# Mutating a helical minibinder against the protease Prp

The target is the ribosomal-processing cysteine protease Prp from Lentilactobacillus parabuchneri: MIQIQVNRTRKTTTIRLWGHSGLASYGHDIVCSAISIMMAQLRDYLSCAEAKDDGSEVSIVAKNLDTGDERLIEAFIGTALQVEAQYPKNVKVVIVHDG

The starting design is an 81-residue minibinder: GSSGSEGITEQYREALSLIYDQIEELEKKLKELEDDDDDDDAEEIEQIKKQIELLKNLAKNLEYQWEEIEEIRAERERKEG

Predicted structure:
């Protein structure tokens, strides 16, 4: 199961992705590719983002969000929720507001 | 010059191309099954229709996110001149 967690604080949004290497089914290779592009788009187009990959988890930490960054993050969240709805056995999305 | 954004645009186009190629293959198979006039194929036809719908929705979701990116990129370029 691919897991996506979005943590929203006053100044920082953190997006974490893990579990993509644990998928056993062929049919979700396209789903893995779609989620990889969604993450890469955020990493490359957020104005102030730091990305990490520790081998089991990919994370993006975005700070100093402007209006454009907020739209990118909302587009990512909306897209991720739709993918979860379409592939509920393979994708889980959790959104956490802290503060 | 910036060259970093060109790589991700290509990855996006490749991901969409894979989705549309899969849809096309399934639509061809669906037409063959419907033209065969074999009532025993009804469950396979339904499963293929469901897979086509899922793939079409996945493509729409990726296009939505990309459209937001293009809008924001254009706005930022206007500000920079």
């Amino acid at each position: 199961m691919i897991q996506i967690q979005v943590n929203r604080t006053r100044k920082t949004t953190t997006i974490r992705l893990w579990g993509h290497s644990g998928l056993a089914s062929y049919g979700h290779d396209i789903v893995c590719s779609a989620i990889s592009i969604m993450m890469a788009q955020l990493r490359d187009y957020l104005s102030c983002a730091e990305a990490k990959d520790d081998g089991s988890e990919v994370s993006i930490v975005a700070k100093n969000l402007d209006t454009g960054d907020e739209r990118l993050i909302e587009a990512f969240i909306g897209t991720a929720l739709q993918v979860e709805a379409q592939y509920p056995k393979n994708v889980k999305v959790v959104i956490v507001h802290d503060g | 010059g910036s060259s970093g954004s060109e790589g991700i645009t290509e990855q996006y186009r490749e991901a969409l191309s894979l989705i549309y190629d899969q849809i096309e293959e399934l639509e061809k198979k669906l037409k063959e099954l419907e033209d065969d006039d074999d009532d025993d194929d009804a469950e396979e036809i339904e499963q293929i229709k469901k897979q086509i719908e899922l793939l079409k929705n996945l493509a729409k979701n990726l296009e939505y996110q990309w459209e937001e990116i293009e809008e924001i990129r254009a706005e930022r370029e206007r500000k920079e001149g």

The binder lays two helices across a mostly helical site. Helix 1 meets the target's Ile30, Ile37, Ala40, Gln41 and Tyr45. Helix 2 runs from the target's Tyr87 and Gln86, past Ala34, Met38 and Ala75, to a charged region containing Asp66, Asp69 and Arg71.

Every structure and every effect of a mutation here is inferred computationally, not measured. Each candidate is built on the best design so far and compared with it.

## Y64F+E68D

Introducing Y64F+E68D lowers the binder's predicted affinity. Beforehand, its Tyr64 and Glu68 both rest on the target's Ala75, and Glu68 forms a salt bridge with the target's Arg71. A shorter aspartate might struggle to reach that partner, but the new pose is too uncertain to say. The starting design stays.

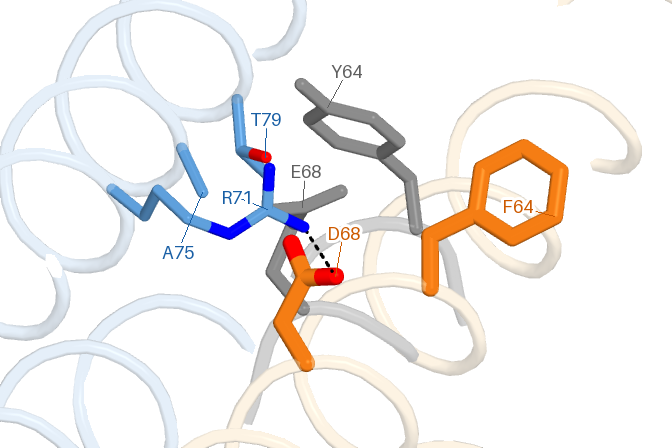
Y64F+E68D near the target's Arg71, Ala75 and Thr79, with old side chains gray, new ones orange and target residues blue. Throughout, dashed lines are the polar contacts of just the one model drawn; the text goes by what most predictions agree on, which may be fewer bonds.

## L54F+L62I

With L54F+L62I, the binder is expected to bind about as tightly. Phenylalanine at 54 keeps leucine's contacts with the target's Gln86 and Tyr87 and adds Val83. Isoleucine at 62 only grazes the target, where leucine sat against its Ala34 and Met38. A gain may be offsetting a loss, and neither mutation is kept.

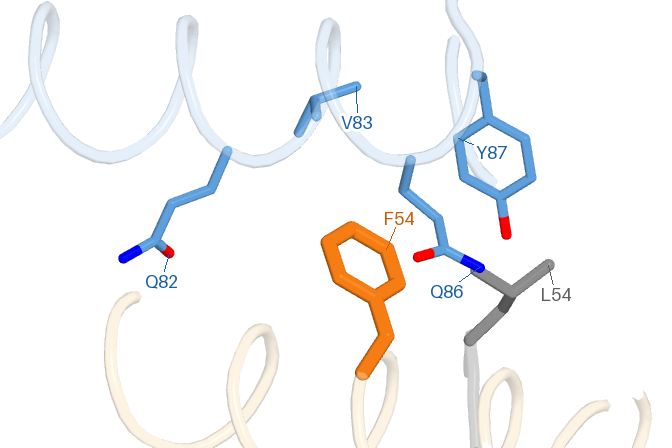
L54F beside the target's Gln82, Val83, Gln86 and Tyr87.

## A15V

A15V is predicted to make the binder bind better. In helix 1, alanine hardly reaches the target's Ile37, while valine settles against both Ile37 and Ser33. Its two extra carbons probably fill spare room and bury more nonpolar surface. This becomes the best design so far.

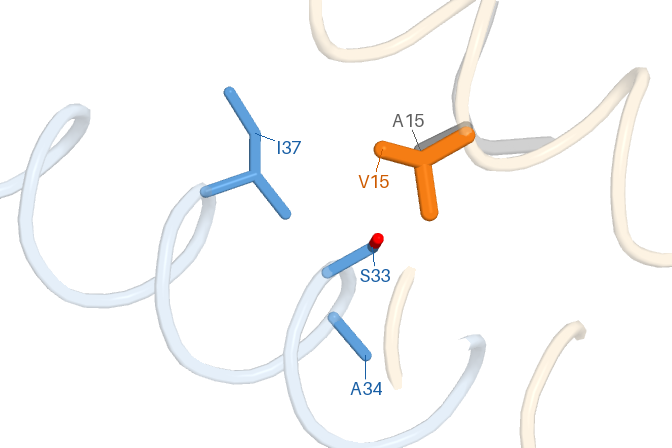
A15V with the target's Ser33, Ala34 and Ile37.

## Q51F+I72W

Once Q51F+I72W is made, the modelled interaction is badly undermined. Phenylalanine at 51 meets the target's Leu23 and Tyr26, where glutamine only brushed Tyr26. Tryptophan at 72 touches the same target residues as isoleucine: Gly68, Arg71 and Leu72. Several other binder residues lose contacts, so the added bulk may disturb the overall fit. Both mutations are dropped.

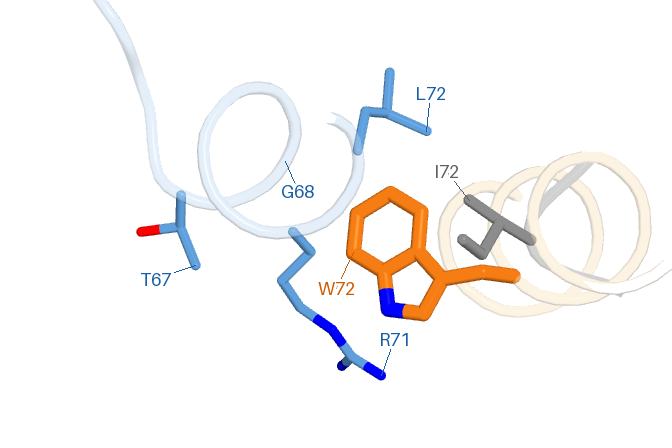
I72W near the target's Gly68, Arg71 and Leu72, with the old binder overlaid on the new pose.

## Q51N

Introducing Q51N leaves predicted affinity essentially unchanged. Either amide only skims the target's Tyr26, so shortening this peripheral side chain probably gives up little. The binder keeps Gln51.

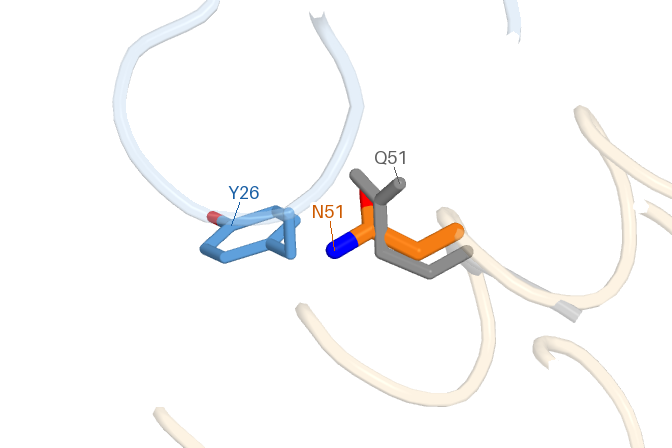
Q51N next to the target's Tyr26.

## L26V+Q65V

With L26V+Q65V, the binder is expected to bind less tightly. Its position 26 has no lasting target contact either way. Its Gln65 hydrogen-bonds to the target's Gln41 and Met38 backbone; valine still touches Met38 and Thr79 but cannot make those bonds. That may be the cost, or the two valines, both poor helix formers, may unsettle the binder. Neither is kept.

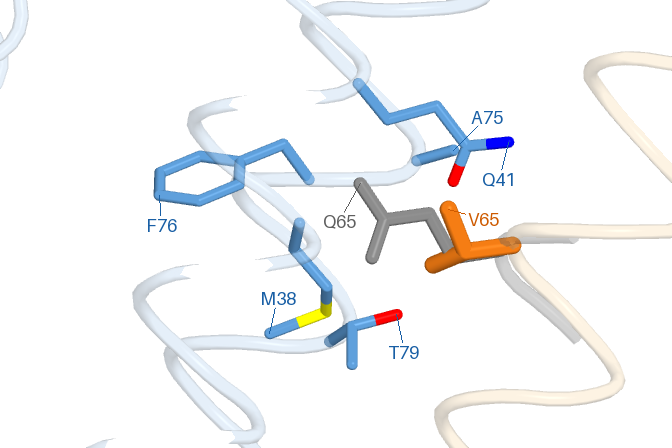
Q65V among the target's Met38, Gln41, Ala75, Phe76 and Thr79.

## Q22M+I69R

Q22M+I69R makes no real difference to predicted binding. Methionine at 22 keeps glutamine's contact with the target's Ile30 but loses Tyr26. Arginine at 69 lies against the target's Gln41, Tyr45 and Leu72, as isoleucine did, and adds a salt bridge to Asp44. Exposed charge pairs compete with water, which may explain the lack of benefit. The pair is set aside.

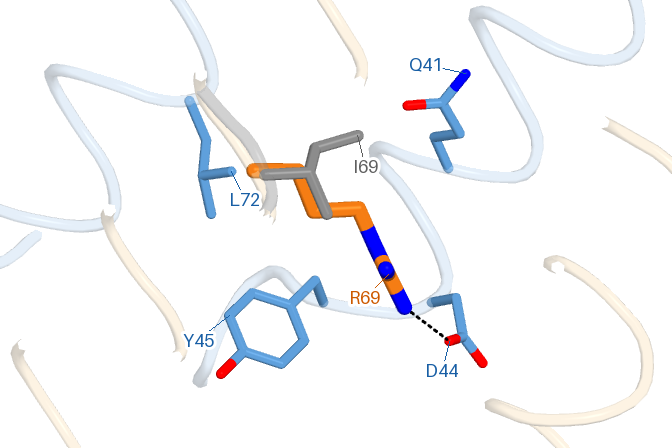
I69R with the target's Gln41, Asp44, Tyr45 and Leu72.

## Q22M

Once Q22M is made alone, the modelled interaction is preserved. Methionine again touches the target's Ile30 and lets go of Tyr26. The binder's Leu18 and Leu58 gain contact with Ile30 while its Leu55 loses it, which looks like an even trade. This suggests I69R was roughly neutral too. Gln22 stays.

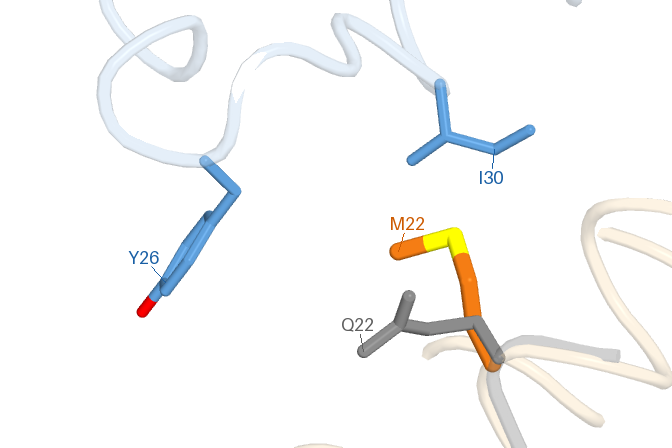
Q22M beside the target's Tyr26 and Ile30.

## E71S

Introducing E71S leaves the computed affinity about where it was. The binder's Glu71 forms a salt bridge with the target's Arg71, and serine substitutes a hydrogen bond. The charge may be dispensable because the binder's Glu68 also pairs with that arginine. Glu71 is retained.

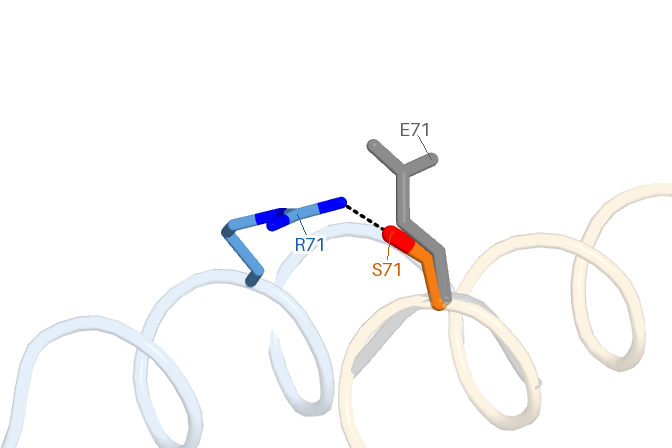
E71S facing the target's Arg71.

## L62I+R76Y

With L62I+R76Y, the binder is expected to bind far less tightly. Isoleucine at 62 keeps the target's Ala34 but loses Met38. The binder's Arg76 had bridged to the target's Asp66 and Asp69 and hydrogen-bonded to the Tyr45 backbone. Tyrosine bonds to Asp66 and touches Gly68, but brings no positive charge. The binder's salt bridges to the target's Arg71 also vanish. Since L62I appeared in a neutral pair earlier, R76Y is the likelier cause. Both are discarded.

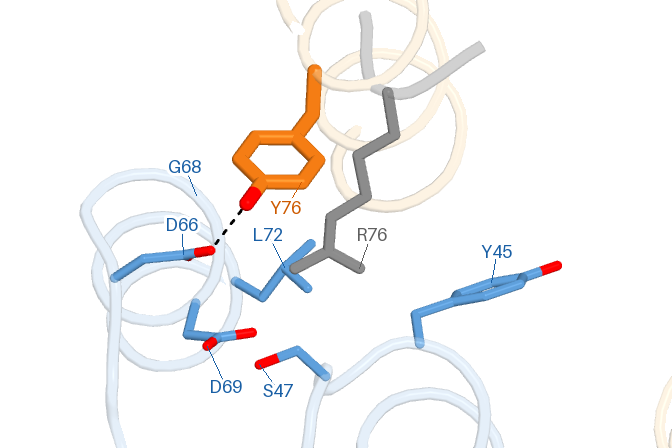
R76Y near the target's Tyr45, Asp66, Gly68 and Asp69.

## L26K+Y64H

L26K+Y64H is predicted to make the binder bind worse. Its position 26 remains away from the target. Histidine at 64 loses tyrosine's contact with the target's Ala75, and the binder's Glu68 no longer bridges to the target's Arg71. The smaller ring may cover this surface poorly, though losing Leu26 could also affect the binder's fold. Neither mutation goes forward.

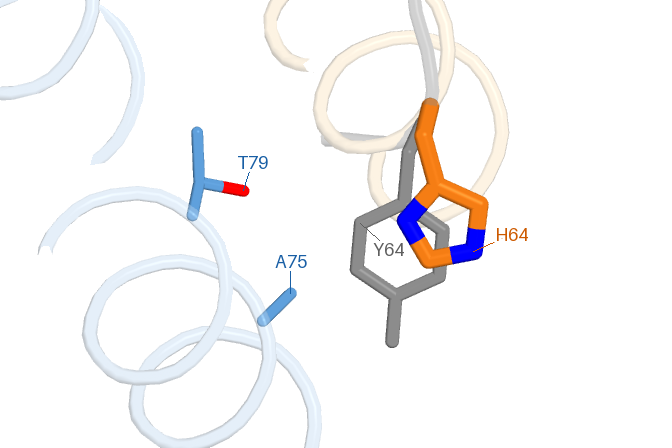
Y64H near the target's Ala75 and Thr79.

## R76A

Once R76A is made, the modelled interaction is severely weakened. Alanine reaches nothing on the target, giving up the salt bridges to Asp66 and Asp69 and the hydrogen bond to the Tyr45 backbone. This single mutation isolates the arginine's value. Together with the tyrosine result, it suggests that this acidic spot needs a long, positively charged partner. Arg76 stays.

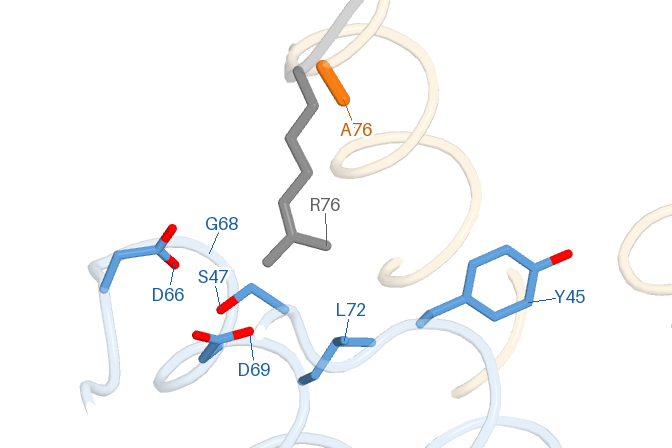
R76A with the target's Tyr45, Asp66 and Asp69.

## I8T+L54K

Introducing I8T+L54K raises predicted affinity. Threonine at 8 keeps isoleucine's contacts with the target's Ala40 and Gln41, gives up Ile37 and Tyr45, and hydrogen-bonds to Asp44. Lysine at 54 stays against the target's Tyr87, while contact with Gln86 passes to the binder's Asn57. Polar side chains may suit these edges of the site, although the credit cannot be divided. Both join A15V in the best design so far.

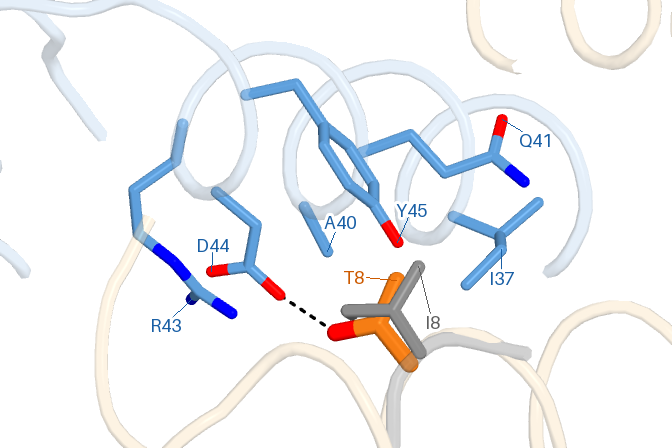
I8T among the target's Ile37, Ala40, Gln41, Asp44 and Tyr45.

## L62V

With L62V, the binder is expected to bind less tightly. Leucine touches the target's Ala34 and Met38, whereas valine reaches only Ala34 and probably leaves this nonpolar patch underfilled. Isoleucine also missed Met38, yet was tolerated alongside L54F, so the penalty may depend on side-chain size and on other mutations. Leu62 remains.

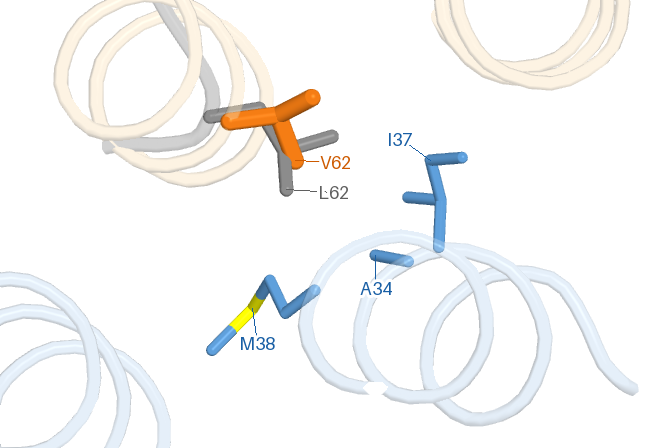
L62V beside the target's Ala34, Ile37 and Met38.

## E68W+R73D

E68W+R73D is predicted to make the binder bind much worse. Tryptophan at 68 lies against the target's Arg71 and Leu72 but forfeits glutamate's salt bridge to Arg71 and its contact with Ala75. Aspartate at 73 touches the target's Tyr45, as arginine did, and adds a hydrogen bond. However, it brings negative charge toward a region already rich in target aspartates. Either change could be responsible, and both are dropped.

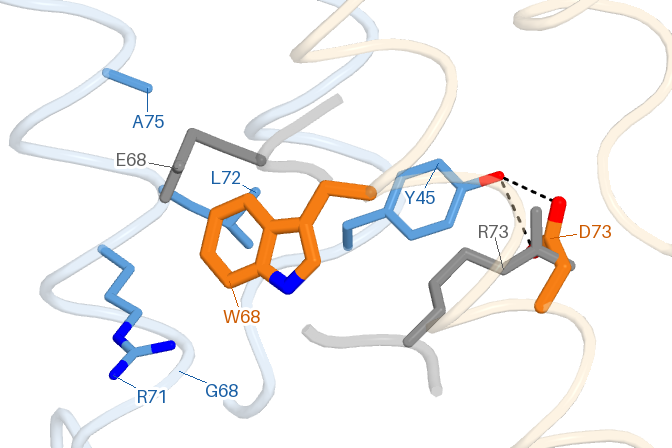
E68W+R73D with the target's Tyr45, Arg71, Leu72 and Ala75.

## Q11M+K54L

Once Q11M+K54L is made, the modelled interaction is weakened. Methionine at 11 adds the target's Ser36 to glutamine's contact with Ile37, and leucine at 54 regains the target's Gln86. The binder's Val15 loses the target's Ala34, but the contacts offer no clear explanation. The result fits a preference for lysine at 54 without isolating it. Gln11 and Lys54 stay.

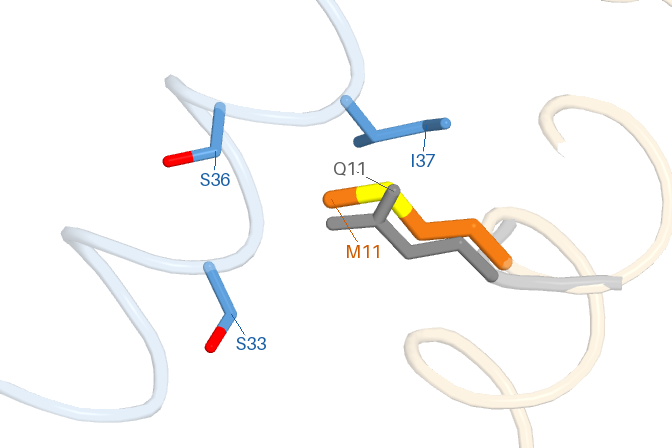
Q11M near the target's Ser33, Ser36 and Ile37.

## T8H+N57F

Introducing T8H+N57F decreases predicted affinity. Histidine at 8 keeps the hydrogen bond to the target's Asp44 and the contact with Ala40, but loses Gln41. Phenylalanine at 57 adds the target's Gln82 to asparagine's contact with Gln86. The rings may suit these polar surroundings less well, and a bond to Asp44 is apparently not enough to compensate. Neither is adopted.

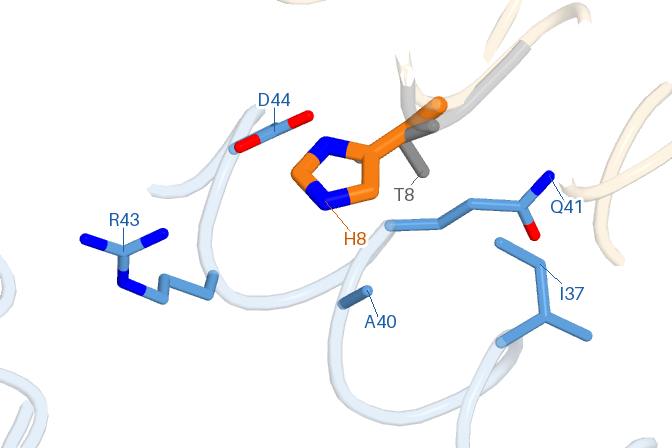
T8H with the target's Ala40, Gln41 and Asp44.

## Q65M+E70Q

With Q65M+E70Q, the binder is expected to bind more tightly. Methionine at 65 gives up glutamine's hydrogen bond to the target's Met38 backbone but nestles among Met38, Ala75, Phe76 and Thr79. A long, flexible, nonpolar side chain plausibly fills this pocket, and the earlier valine may simply have been too short. Position 70 has no stable target contact, so methionine is the likelier contributor, though removing a negative charge could also help. The gain comes despite the binder's Glu71 and Glu75 losing salt bridges to the target's Arg71. Both mutations enter the best design so far.

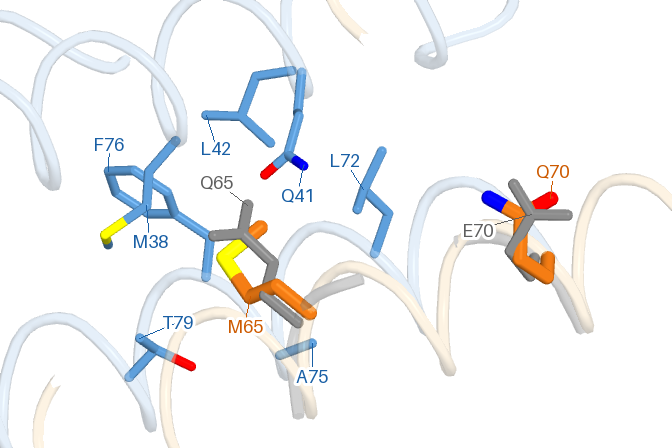
Q65M+E70Q, with the target's Met38, Ala75, Phe76 and Thr79 among the residues shown.

## I69V+I72V

I69V+I72V leaves predicted binding much the same. Each valine keeps its isoleucine's target partners: Gln41, Tyr45 and Leu72 for position 69, and Gly68, Arg71 and Leu72 for position 72. The missing carbons seem to matter little here, and the isoleucines stay.

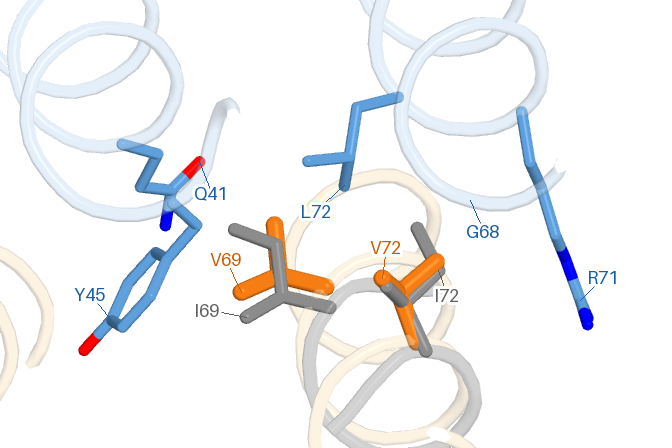
I69V+I72V against the target's Gln41, Tyr45, Gly68, Arg71 and Leu72.

## The resulting design

The best design overall carries I8T+A15V+L54K+Q65M+E70Q: GSSGSEGTTEQYREVLSLIYDQIEELEKKLKELEDDDDDDDAEEIEQIKKQIEKLKNLAKNLEYMWEEIQEIRAERERKEG

It is predicted to bind far better than the starting design, and its interface is modelled with confidence.

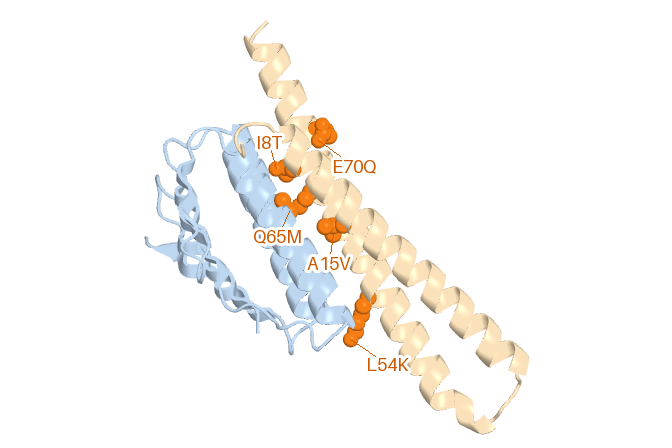
The final complex, with the target pale blue, the binder pale orange and side chains that differ from the start as orange spheres.

## What Prp wants from a binder

The predictions favor a well-filled nonpolar center. On the binder, that means valine at 15 beside the target's Ser33 and Ala34, leucine at 62 against its Ala34, Ile37 and Met38, and probably methionine at 65 reaching its Phe76. The clearest polar requirement is the binder's Arg76, paired with the target's Asp66 and Asp69.

Evidence from paired mutations is less direct. It favors the binder's Thr8 near the target's Asp44, Lys54 against the target's Tyr87, Tyr64 on the target's Ala75 and Glu68 facing the target's Arg71. Binder positions 69 and 72 accept isoleucine or valine, and modest changes at 22, 51 and 71 matter little.

The predictions argue against removing Arg76 or shrinking Leu62, and, more tentatively, against tryptophan at 68 or 72 and aspartate at 73. Extra contacts alone are a poor guide: the favored side chains appear to be those that match the size and charge of the surface they face.